# A minibinder against the cyclin-dependent kinases regulatory subunit

The target was a eukaryotic cyclin-dependent kinases regulatory subunit, a small partner of the kinases that drive the cell cycle. The site lay across its β-strands and adjoining loops, a surface rich in aromatic and aliphatic side chains.

Target sequence: MSGRPEVNYSDKYYDSEFEYRHVIITPEMIKMLPKDETHLTGEPRPLLSEFQWRSMGVQQSRGWEHYLWHKPSPEVLLFRRPINYQQMIDAQQAAQAQIVAPMQ

Starting 63-residue minibinder: SELEEEFYRLQRQLTTEEGVIQPLMAHLKLSFAGADPEKRRRILEEYIAWLKELLAEQEAAAQ

Here is the predicted structure of the unmutated complex.
């Protein structure tokens, strides 16, 4: 049925530092992307913040960052996060707990 | 074809692997699926232009 746009979430893929995933967004969501004003400003096109891509309707767990525009196919959003993300969060929380000022 | 040869020549020059080569190859395959020859040519030209940009950035970072 033609009235059924769907967001496509890829399987994950990896290198030694990151896990990756791409998300193919719908034509309606493409219209929500910030305009590429590089030709006017000379600045690299800003990447999407977590708030921005969640507001468009991308649904995925924490830690993912939009890290690169896939210029040939703008419907493809490229995401990555550290391959041991949960371990890094656990270690960060443990380190913050060790920074205990004797304060009440 | 000449465009395909150019694409692979440029792709092999990328040394950054932080999620560029794998998604590039995966998305190229998806973009080609069901595309007619003229659309395939346009897709290759767009990827080649992008690869040239990425290679220029790679060279600048090596300075």
């Amino acid at each position: 049925m033609s009235g059924r746009p769907e967001v496509n979430y890829s399987d994950k893929y990896y290198d030694s530092e990151f896990e990756y995933r791409h998300v193919i967004i719908t034509p309606e969501m493409i219209k929500m992307l910030p305009k590429d004003e590089t030709h006017l400003t000379g600045e690299p096109r800003p990447l999407l913040s977590e708030f921005q891509w969640r507001s468009m309707g991308v649904q995925q767990s924490r830690g993912w960052e939009h890290y690169l525009w896939h210029k040939p196919s703008p419907e493809v959003l490229l995401f990555r996060r550290p391959i041991n993300y949960q371990q890094m969060i656990d270690a960060q929380q443990a380190a913050q707990a060790q920074i205990v000022a004797p304060m009440q | 074809s000449e465009l395909e040869e150019e694409f692979y020549r440029l792709q092999r020059q990328l040394t950054t692997e932080e999620g560029v080569i794998q998604p590039l190859m995966a998305h190229l395959k998806l973009s080609f699926a069901g595309a007619d020859p003229e659309k395939r040519r346009r897709i290759l030209e767009e990827y080649i232009a992008w690869l040239k940009e990425l290679l220029a950035e790679q060279e600048a970072a090596a300075q």

All structures and effects on binding described here came from computational prediction, and none was measured in a laboratory. Each trial modified the best design so far, called the template, and was compared with it.

At the start, two binder helices met the target. On helix 2, the Gly19 backbone hydrogen-bonded to target Tyr67, Gln22 lay against target Tyr13, Pro23 against target Tyr13 and Leu78, and His27 against target His22, His70 and Val76. On helix 3, Glu46, Tyr47 and Trp50 lined the target loop from Leu68 to Pro72, and Glu53 formed a salt bridge with target Lys71.

## Helix 2 and its surroundings

Trial 1 introduced Leu24Arg in helix 2 and was predicted to be deleterious. Binder Leu24 had only grazed target His70, yet the variant could not be placed reliably on the target. A long, charged side chain may have been hard to accommodate so near the interface.

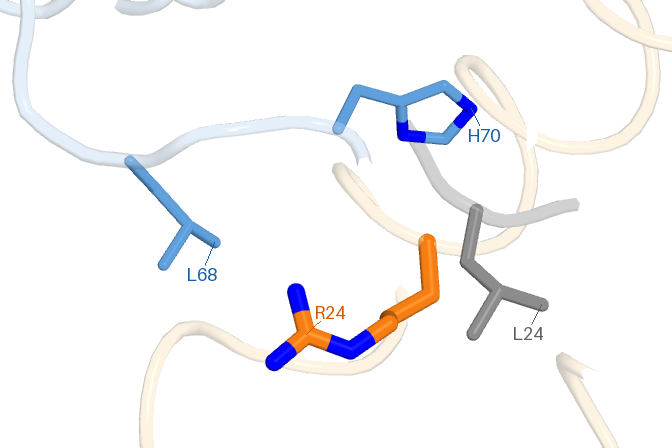
Leu24Arg is shown near target Leu68 and His70, with the old side chain in gray, the new one in orange and target residues in blue. Only one of the repeated predictions is pictured each time, with dashes for its possible hydrogen bonds; the text goes by what most predictions agree on, which may be fewer bonds.

In trial 2, Leu30Phe was predicted to be neutral, and the template kept leucine. Its marginal contact with target His22 gave way to a ring with no consistent partner, suggesting that this helix 2 position contributed little packing.

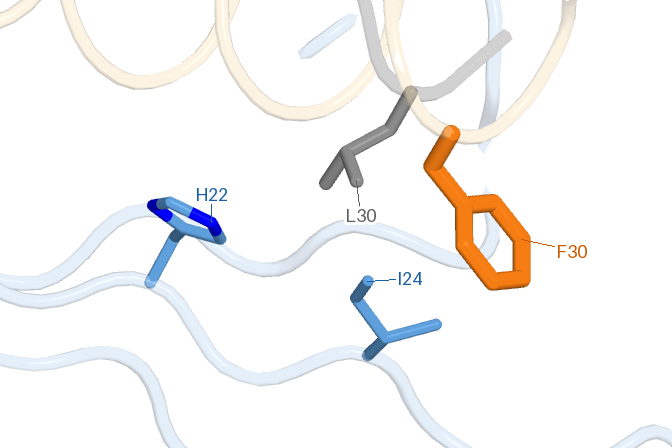
Leu30Phe is shown with target His22 and Ile24.

Trial 3 combined Pro23His with Tyr47Met, a pair computed to be unfavorable. Binder Pro23 had rested on target Tyr13 and Leu78, while Tyr47 had hydrogen-bonded to target His70 and lain against both it and Pro72. No dependable binding mode remained. Either crowding by histidine or loss of the tyrosine ring and hydroxyl could have been responsible.

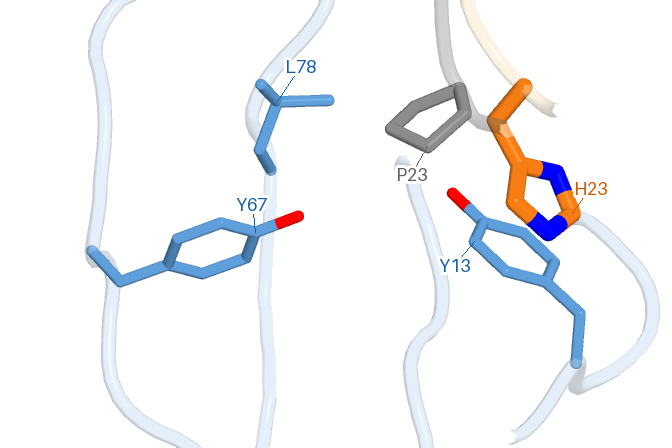
Pro23His is overlaid on the earlier design's pose, beside target Tyr13, Tyr67 and Leu78.

Glu17Asp and Leu30Lys, made together in trial 4, were predicted to be deleterious. Binder Glu17, in the loop before helix 2, had brushed target Tyr20, as Leu30 had target His22. The variant's position on the target was uncertain, a result these light contacts did not explain.

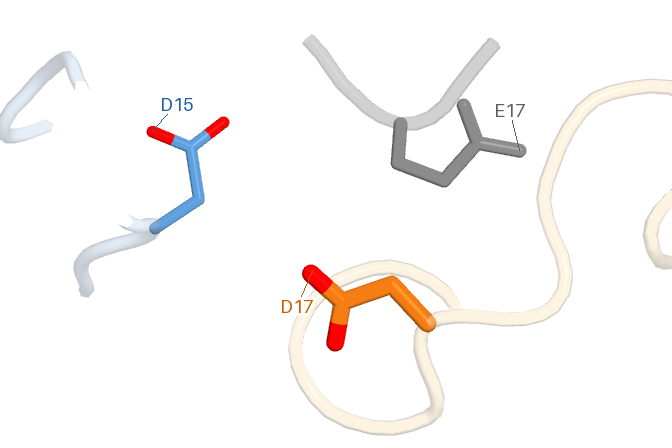
Glu17Asp is overlaid on the earlier design's pose, near target Asp15.

For Gly19Val, in trial 5, the computed effect was unfavorable. Binder Gly19 had brought its backbone within hydrogen-bonding distance of target Tyr67, whereas valine yielded no well-defined complex. That close approach probably left little room for a branched side chain.

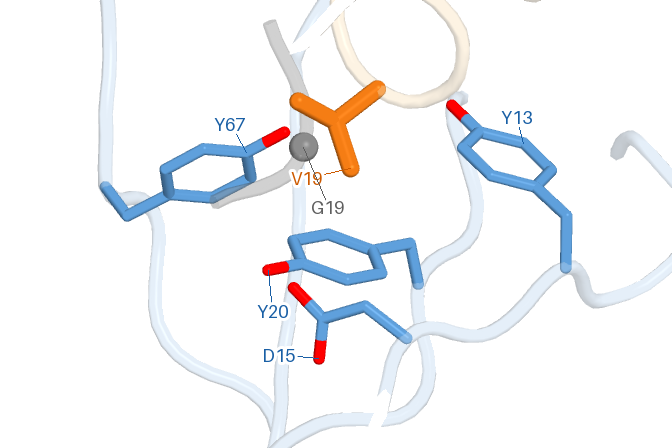
Gly19Val is shown among target Tyr13, Asp15, Tyr20 and Tyr67.

Trial 6 tested His27Trp, which was predicted to be neutral and was not retained. The larger ring kept target Val76 but exchanged target His22 and His70 for Ile24 and Ser73, including a hydrogen bond to the serine. Gains and losses apparently balanced.

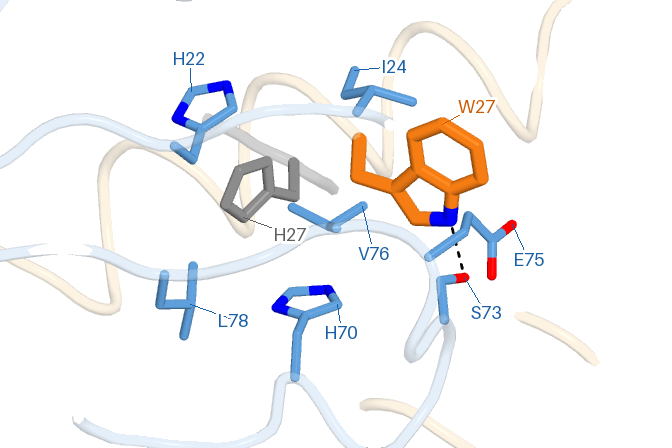
His27Trp is shown with target residues including His22, Ile24, His70, Ser73 and Val76.

In trial 7, Pro23Ile with His27Arg was computed to be unfavorable. The original binder residues had together covered target Tyr13, His22, His70, Val76 and Leu78, and their replacements left the docking unresolved. A different shape at position 23 or a flexible charge at 27 might have suited this largely nonpolar patch poorly.

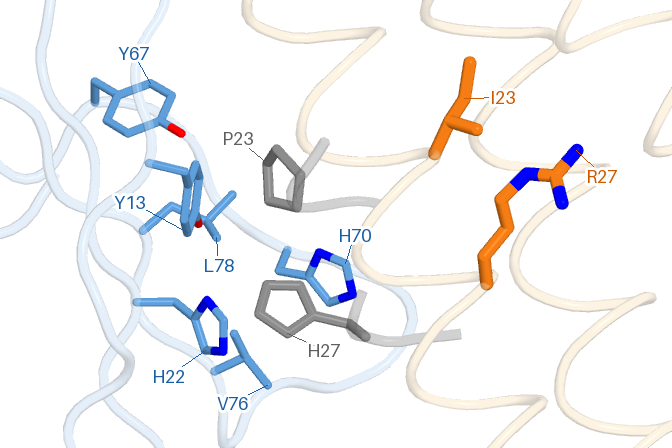
Pro23Ile and His27Arg are overlaid on the earlier design's pose, with target Tyr13, His22, Tyr67, His70, Val76 and Leu78.

## The beginning of helix 2 and the target's Tyr13 loop

Trial 8 introduced Gln22Thr, which was predicted to be beneficial and entered the template. Both side chains rested against target Tyr13, so no new partner accounted for the gain. The shorter threonine may have given up less freedom of movement in settling against the ring.

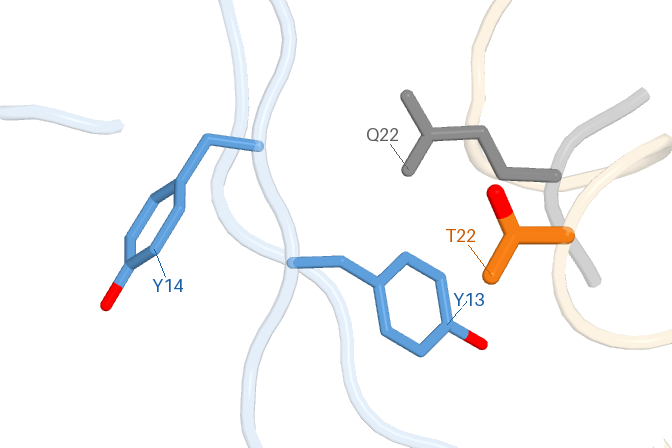
Gln22Thr is shown beside target Tyr13 and Tyr14.

Glu18Pro and Leu28Phe, paired in trial 9, were computed to be favorable, and both were carried forward. Binder Glu18 had contacted target Tyr14, whereas Pro18 met Asp15. Proline is often well suited to the start of a helix, and here it also removed a negative charge near an aspartate. Binder position 28 had no persistent target contact before or after, but an effect within the binder remained possible, so neither substitution could be credited alone.

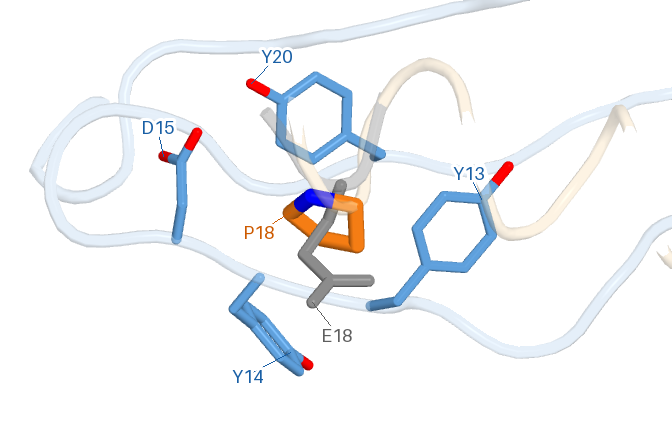
Glu18Pro is shown with target Tyr13, Tyr14, Asp15 and Tyr20.

## Along the target's His70 loop

Trial 10 made Trp50Tyr in helix 3, and the predicted effect was deleterious. Tryptophan had spanned target Leu68, His70, Lys71 and Pro72. Tyrosine kept the last three and hydrogen-bonded to the backbone of target Trp69, but no longer reached Leu68. Binder Pro23 also lost a contact it had acquired with target His22. In this template, the new bond seemed not to repay the lost packing.

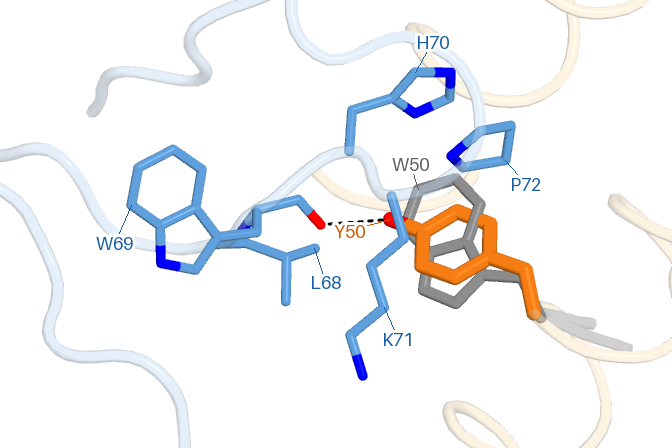
Trp50Tyr is shown against target Leu68, Trp69, His70, Lys71 and Pro72.

Val20Ile, the helix 2 substitution of trial 11, was predicted to be neutral. Valine had skimmed target Tyr67 and Leu68, and isoleucine sat more fully against Leu68 alone. The extra carbon apparently offered no net advantage, and valine stayed.

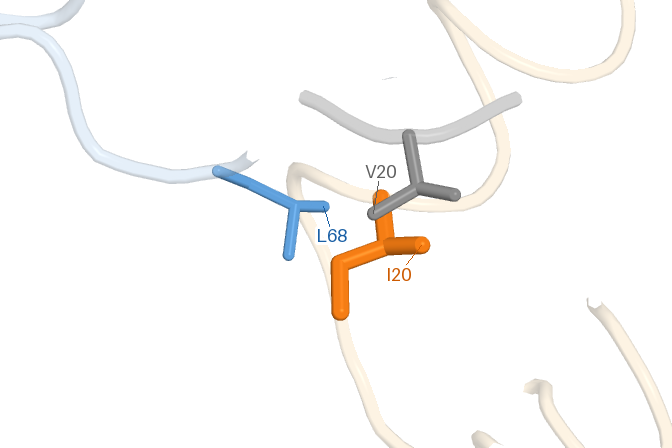
Val20Ile is shown next to target Leu68.

In trial 12, Tyr47Arg was computed to make little difference, leaving the template unchanged. Arginine stayed against target Pro72 and hydrogen-bonded to Ser73 instead of His70, while binder Leu24 took up packing against that histidine. These new contacts plausibly compensated for the missing ring.

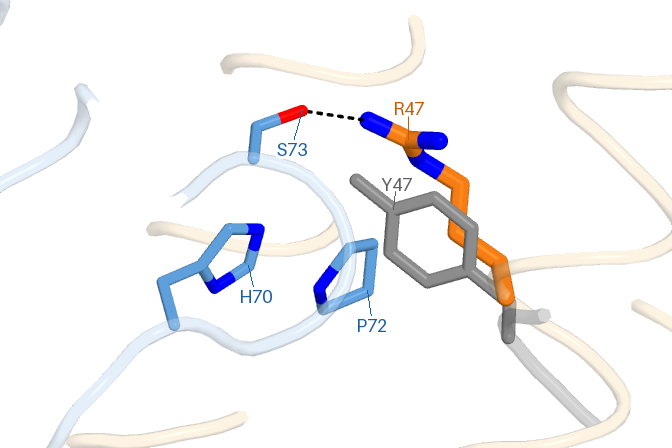
Tyr47Arg is shown with target His70, Pro72 and Ser73.

Trial 13 joined Glu46Asp to Trp50Tyr, with a neutral predicted outcome, and neither was kept. Both acids at binder position 46 only grazed target Pro72. Binder Tyr50 again traded target Leu68 for a hydrogen bond to the Trp69 backbone, now also leaning on that residue, and binder Pro23 again lost target His22. Comparison with trial 10 suggested that Asp46 offset the cost of tyrosine, although its own contact did not show how.

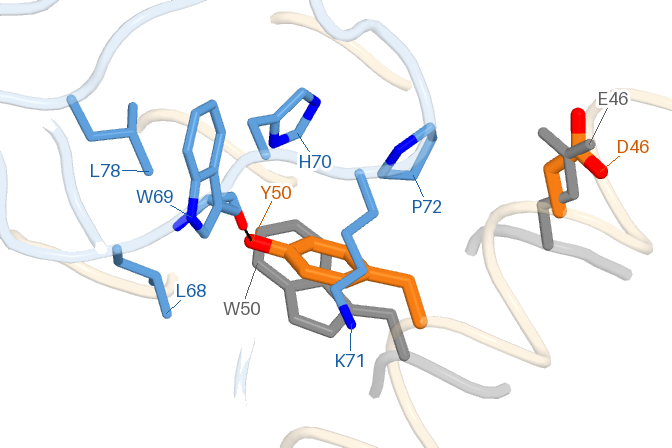
Glu46Asp and Trp50Tyr are shown with target Leu68 through Pro72 and Leu78.

## The strand patch around target Val76 and the neighboring loop

Trial 14 combined His27Phe and Gln58Arg, which were predicted to be beneficial and became part of the template. Binder His27 had by then been resting only on target Val76, whereas phenylalanine reached target His22, Ile24, His70 and Val76. Binder Pro23 lost target His22, and position 58 in helix 3 had no regular target partner in either form. Broader nonpolar coverage by Phe27 was the likelier explanation, though no variant isolated it.

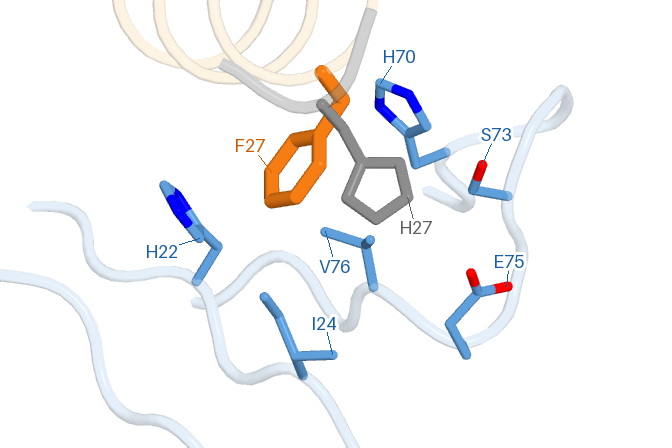
His27Phe is shown with target residues including His22, Ile24, His70 and Val76.

In trial 15, Leu24Thr with Trp50Tyr was computed to be favorable, and both were retained. Threonine, like leucine, only brushed target His70. Binder Tyr50 lay against target His70, Lys71 and Pro72, while binder Leu54 took over the contact with target Leu68. Binder Phe27 lost target His70. Keeping Leu68 covered may have helped tyrosine fare better than before, but Thr24 and the altered template prevented a single attribution.

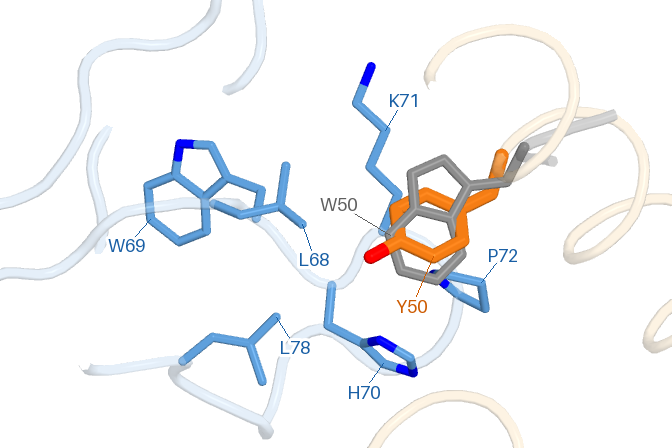
Trp50Tyr is shown beside target Leu68 through Pro72 and Leu78.

Phe27Tyr and Tyr50Val, in trial 16, were predicted to be strongly deleterious. Binder Phe27 had covered target His22, Ile24 and Val76, and Tyr50 had covered target His70 through Pro72. The variant gave no trustworthy arrangement of the two proteins. An added hydroxyl may have been costly on the nonpolar patch, valine may have been too short to span the loop, or both.

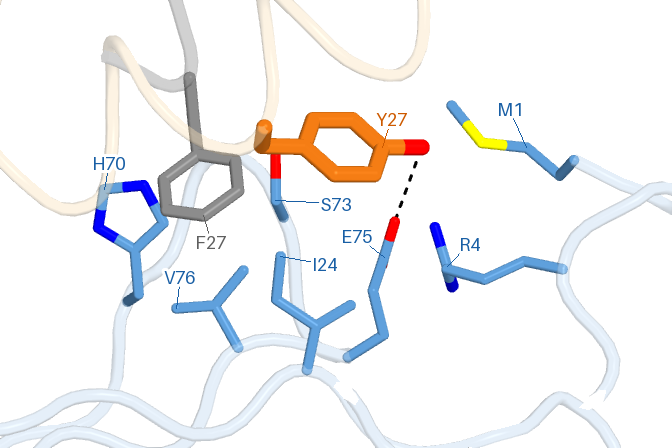
Phe27Tyr is shown with target residues including Ile24, His70, Ser73, Glu75 and Val76.

Trial 17 paired Phe27Ile with Tyr47Phe and was computed to be highly unfavorable. The first substitution removed the flat ring over target His22, Ile24 and Val76, and the second removed the hydroxyl available to bond with target His70. The binder could no longer be positioned with confidence. Either loss might have mattered, since the tolerated Trp27 had kept a ring and the tolerated Arg47 a hydrogen bond.

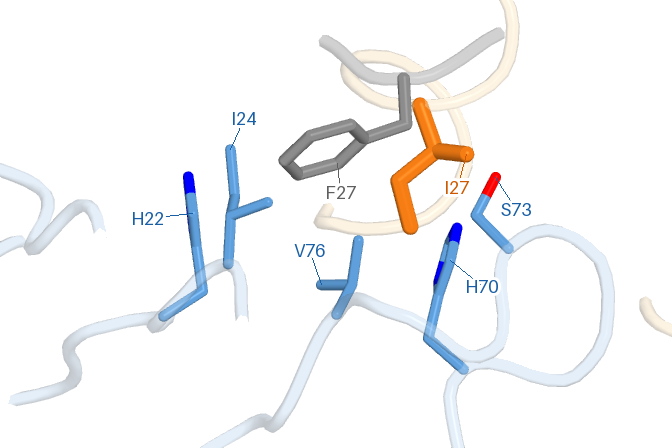
Phe27Ile is overlaid on the earlier design's pose, with target His22, Ile24, His70, Ser73 and Val76.

## Helix 1, behind the interface

Trial 18 introduced Leu14Phe, which was predicted to be beneficial and was kept. Neither side chain made lasting contact with the target, so the interface contacts did not explain the gain. The larger ring might have steadied the binder's own fold.

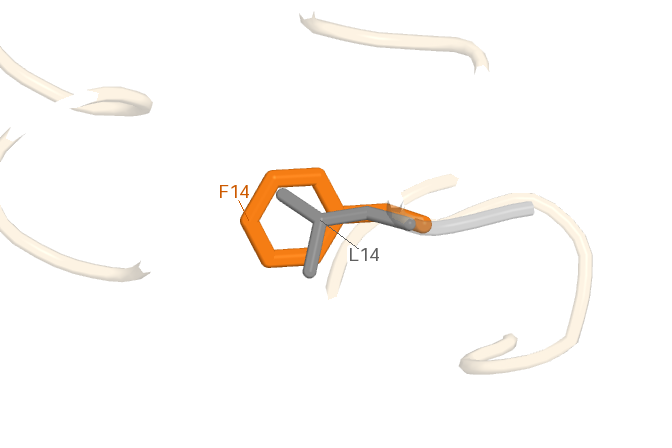
Leu14Phe is shown with no target residue close enough to be drawn.

## The interface as a whole

The best design came from trial 18 and carried Leu14Phe, Glu18Pro, Gln22Thr, Leu24Thr, His27Phe, Leu28Phe, Trp50Tyr and Gln58Arg. It was computed to be far more favorable than the starting design, and its interface was predicted with confidence.

Final sequence: SELEEEFYRLQRQFTTEPGVITPTMAFFKLSFAGADPEKRRRILEEYIAYLKELLAEREAAAQ

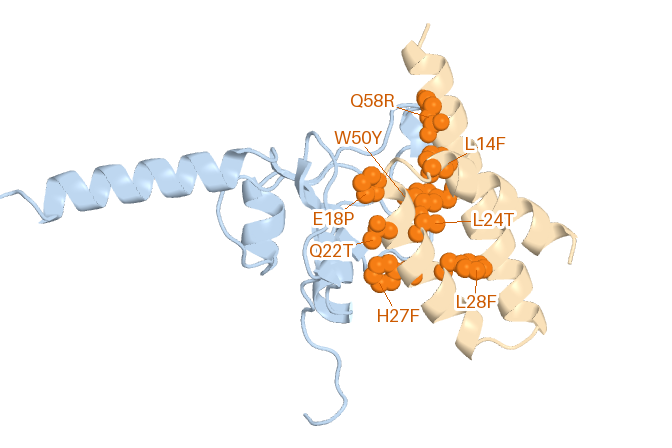
The final complex is shown with the target in pale blue, the binder in pale orange and side chains that differ from the start as orange spheres.

On binder helix 2, the predictions favored compact residues followed by an aromatic ring. Pro18 lay against target Tyr14 and Asp15, Gly19 bonded through its backbone to target Tyr67, Thr22 met target Tyr13, and Pro23 met target Tyr13 and Leu78. At position 27, the best designs placed phenylalanine over target His22, Ile24 and Val76.

On helix 3, they favored a side chain at 47 able both to pack against target Pro72 and to form a hydrogen bond, as tyrosine and arginine did. They also favored an aromatic residue at 50 over target His70 through Pro72, with target Leu68 covered by binder Trp50 or Leu54. The salt bridge from binder Glu53 to target Lys71 was present at both start and finish, although no substitution tested it.

The predictions argued against valine at binder position 19 and arginine at 24. Less directly, because the evidence came from paired substitutions, they also disfavored replacing Pro23, removing the ring at 27 or 50, and leaving position 47 without a hydrogen-bonding group.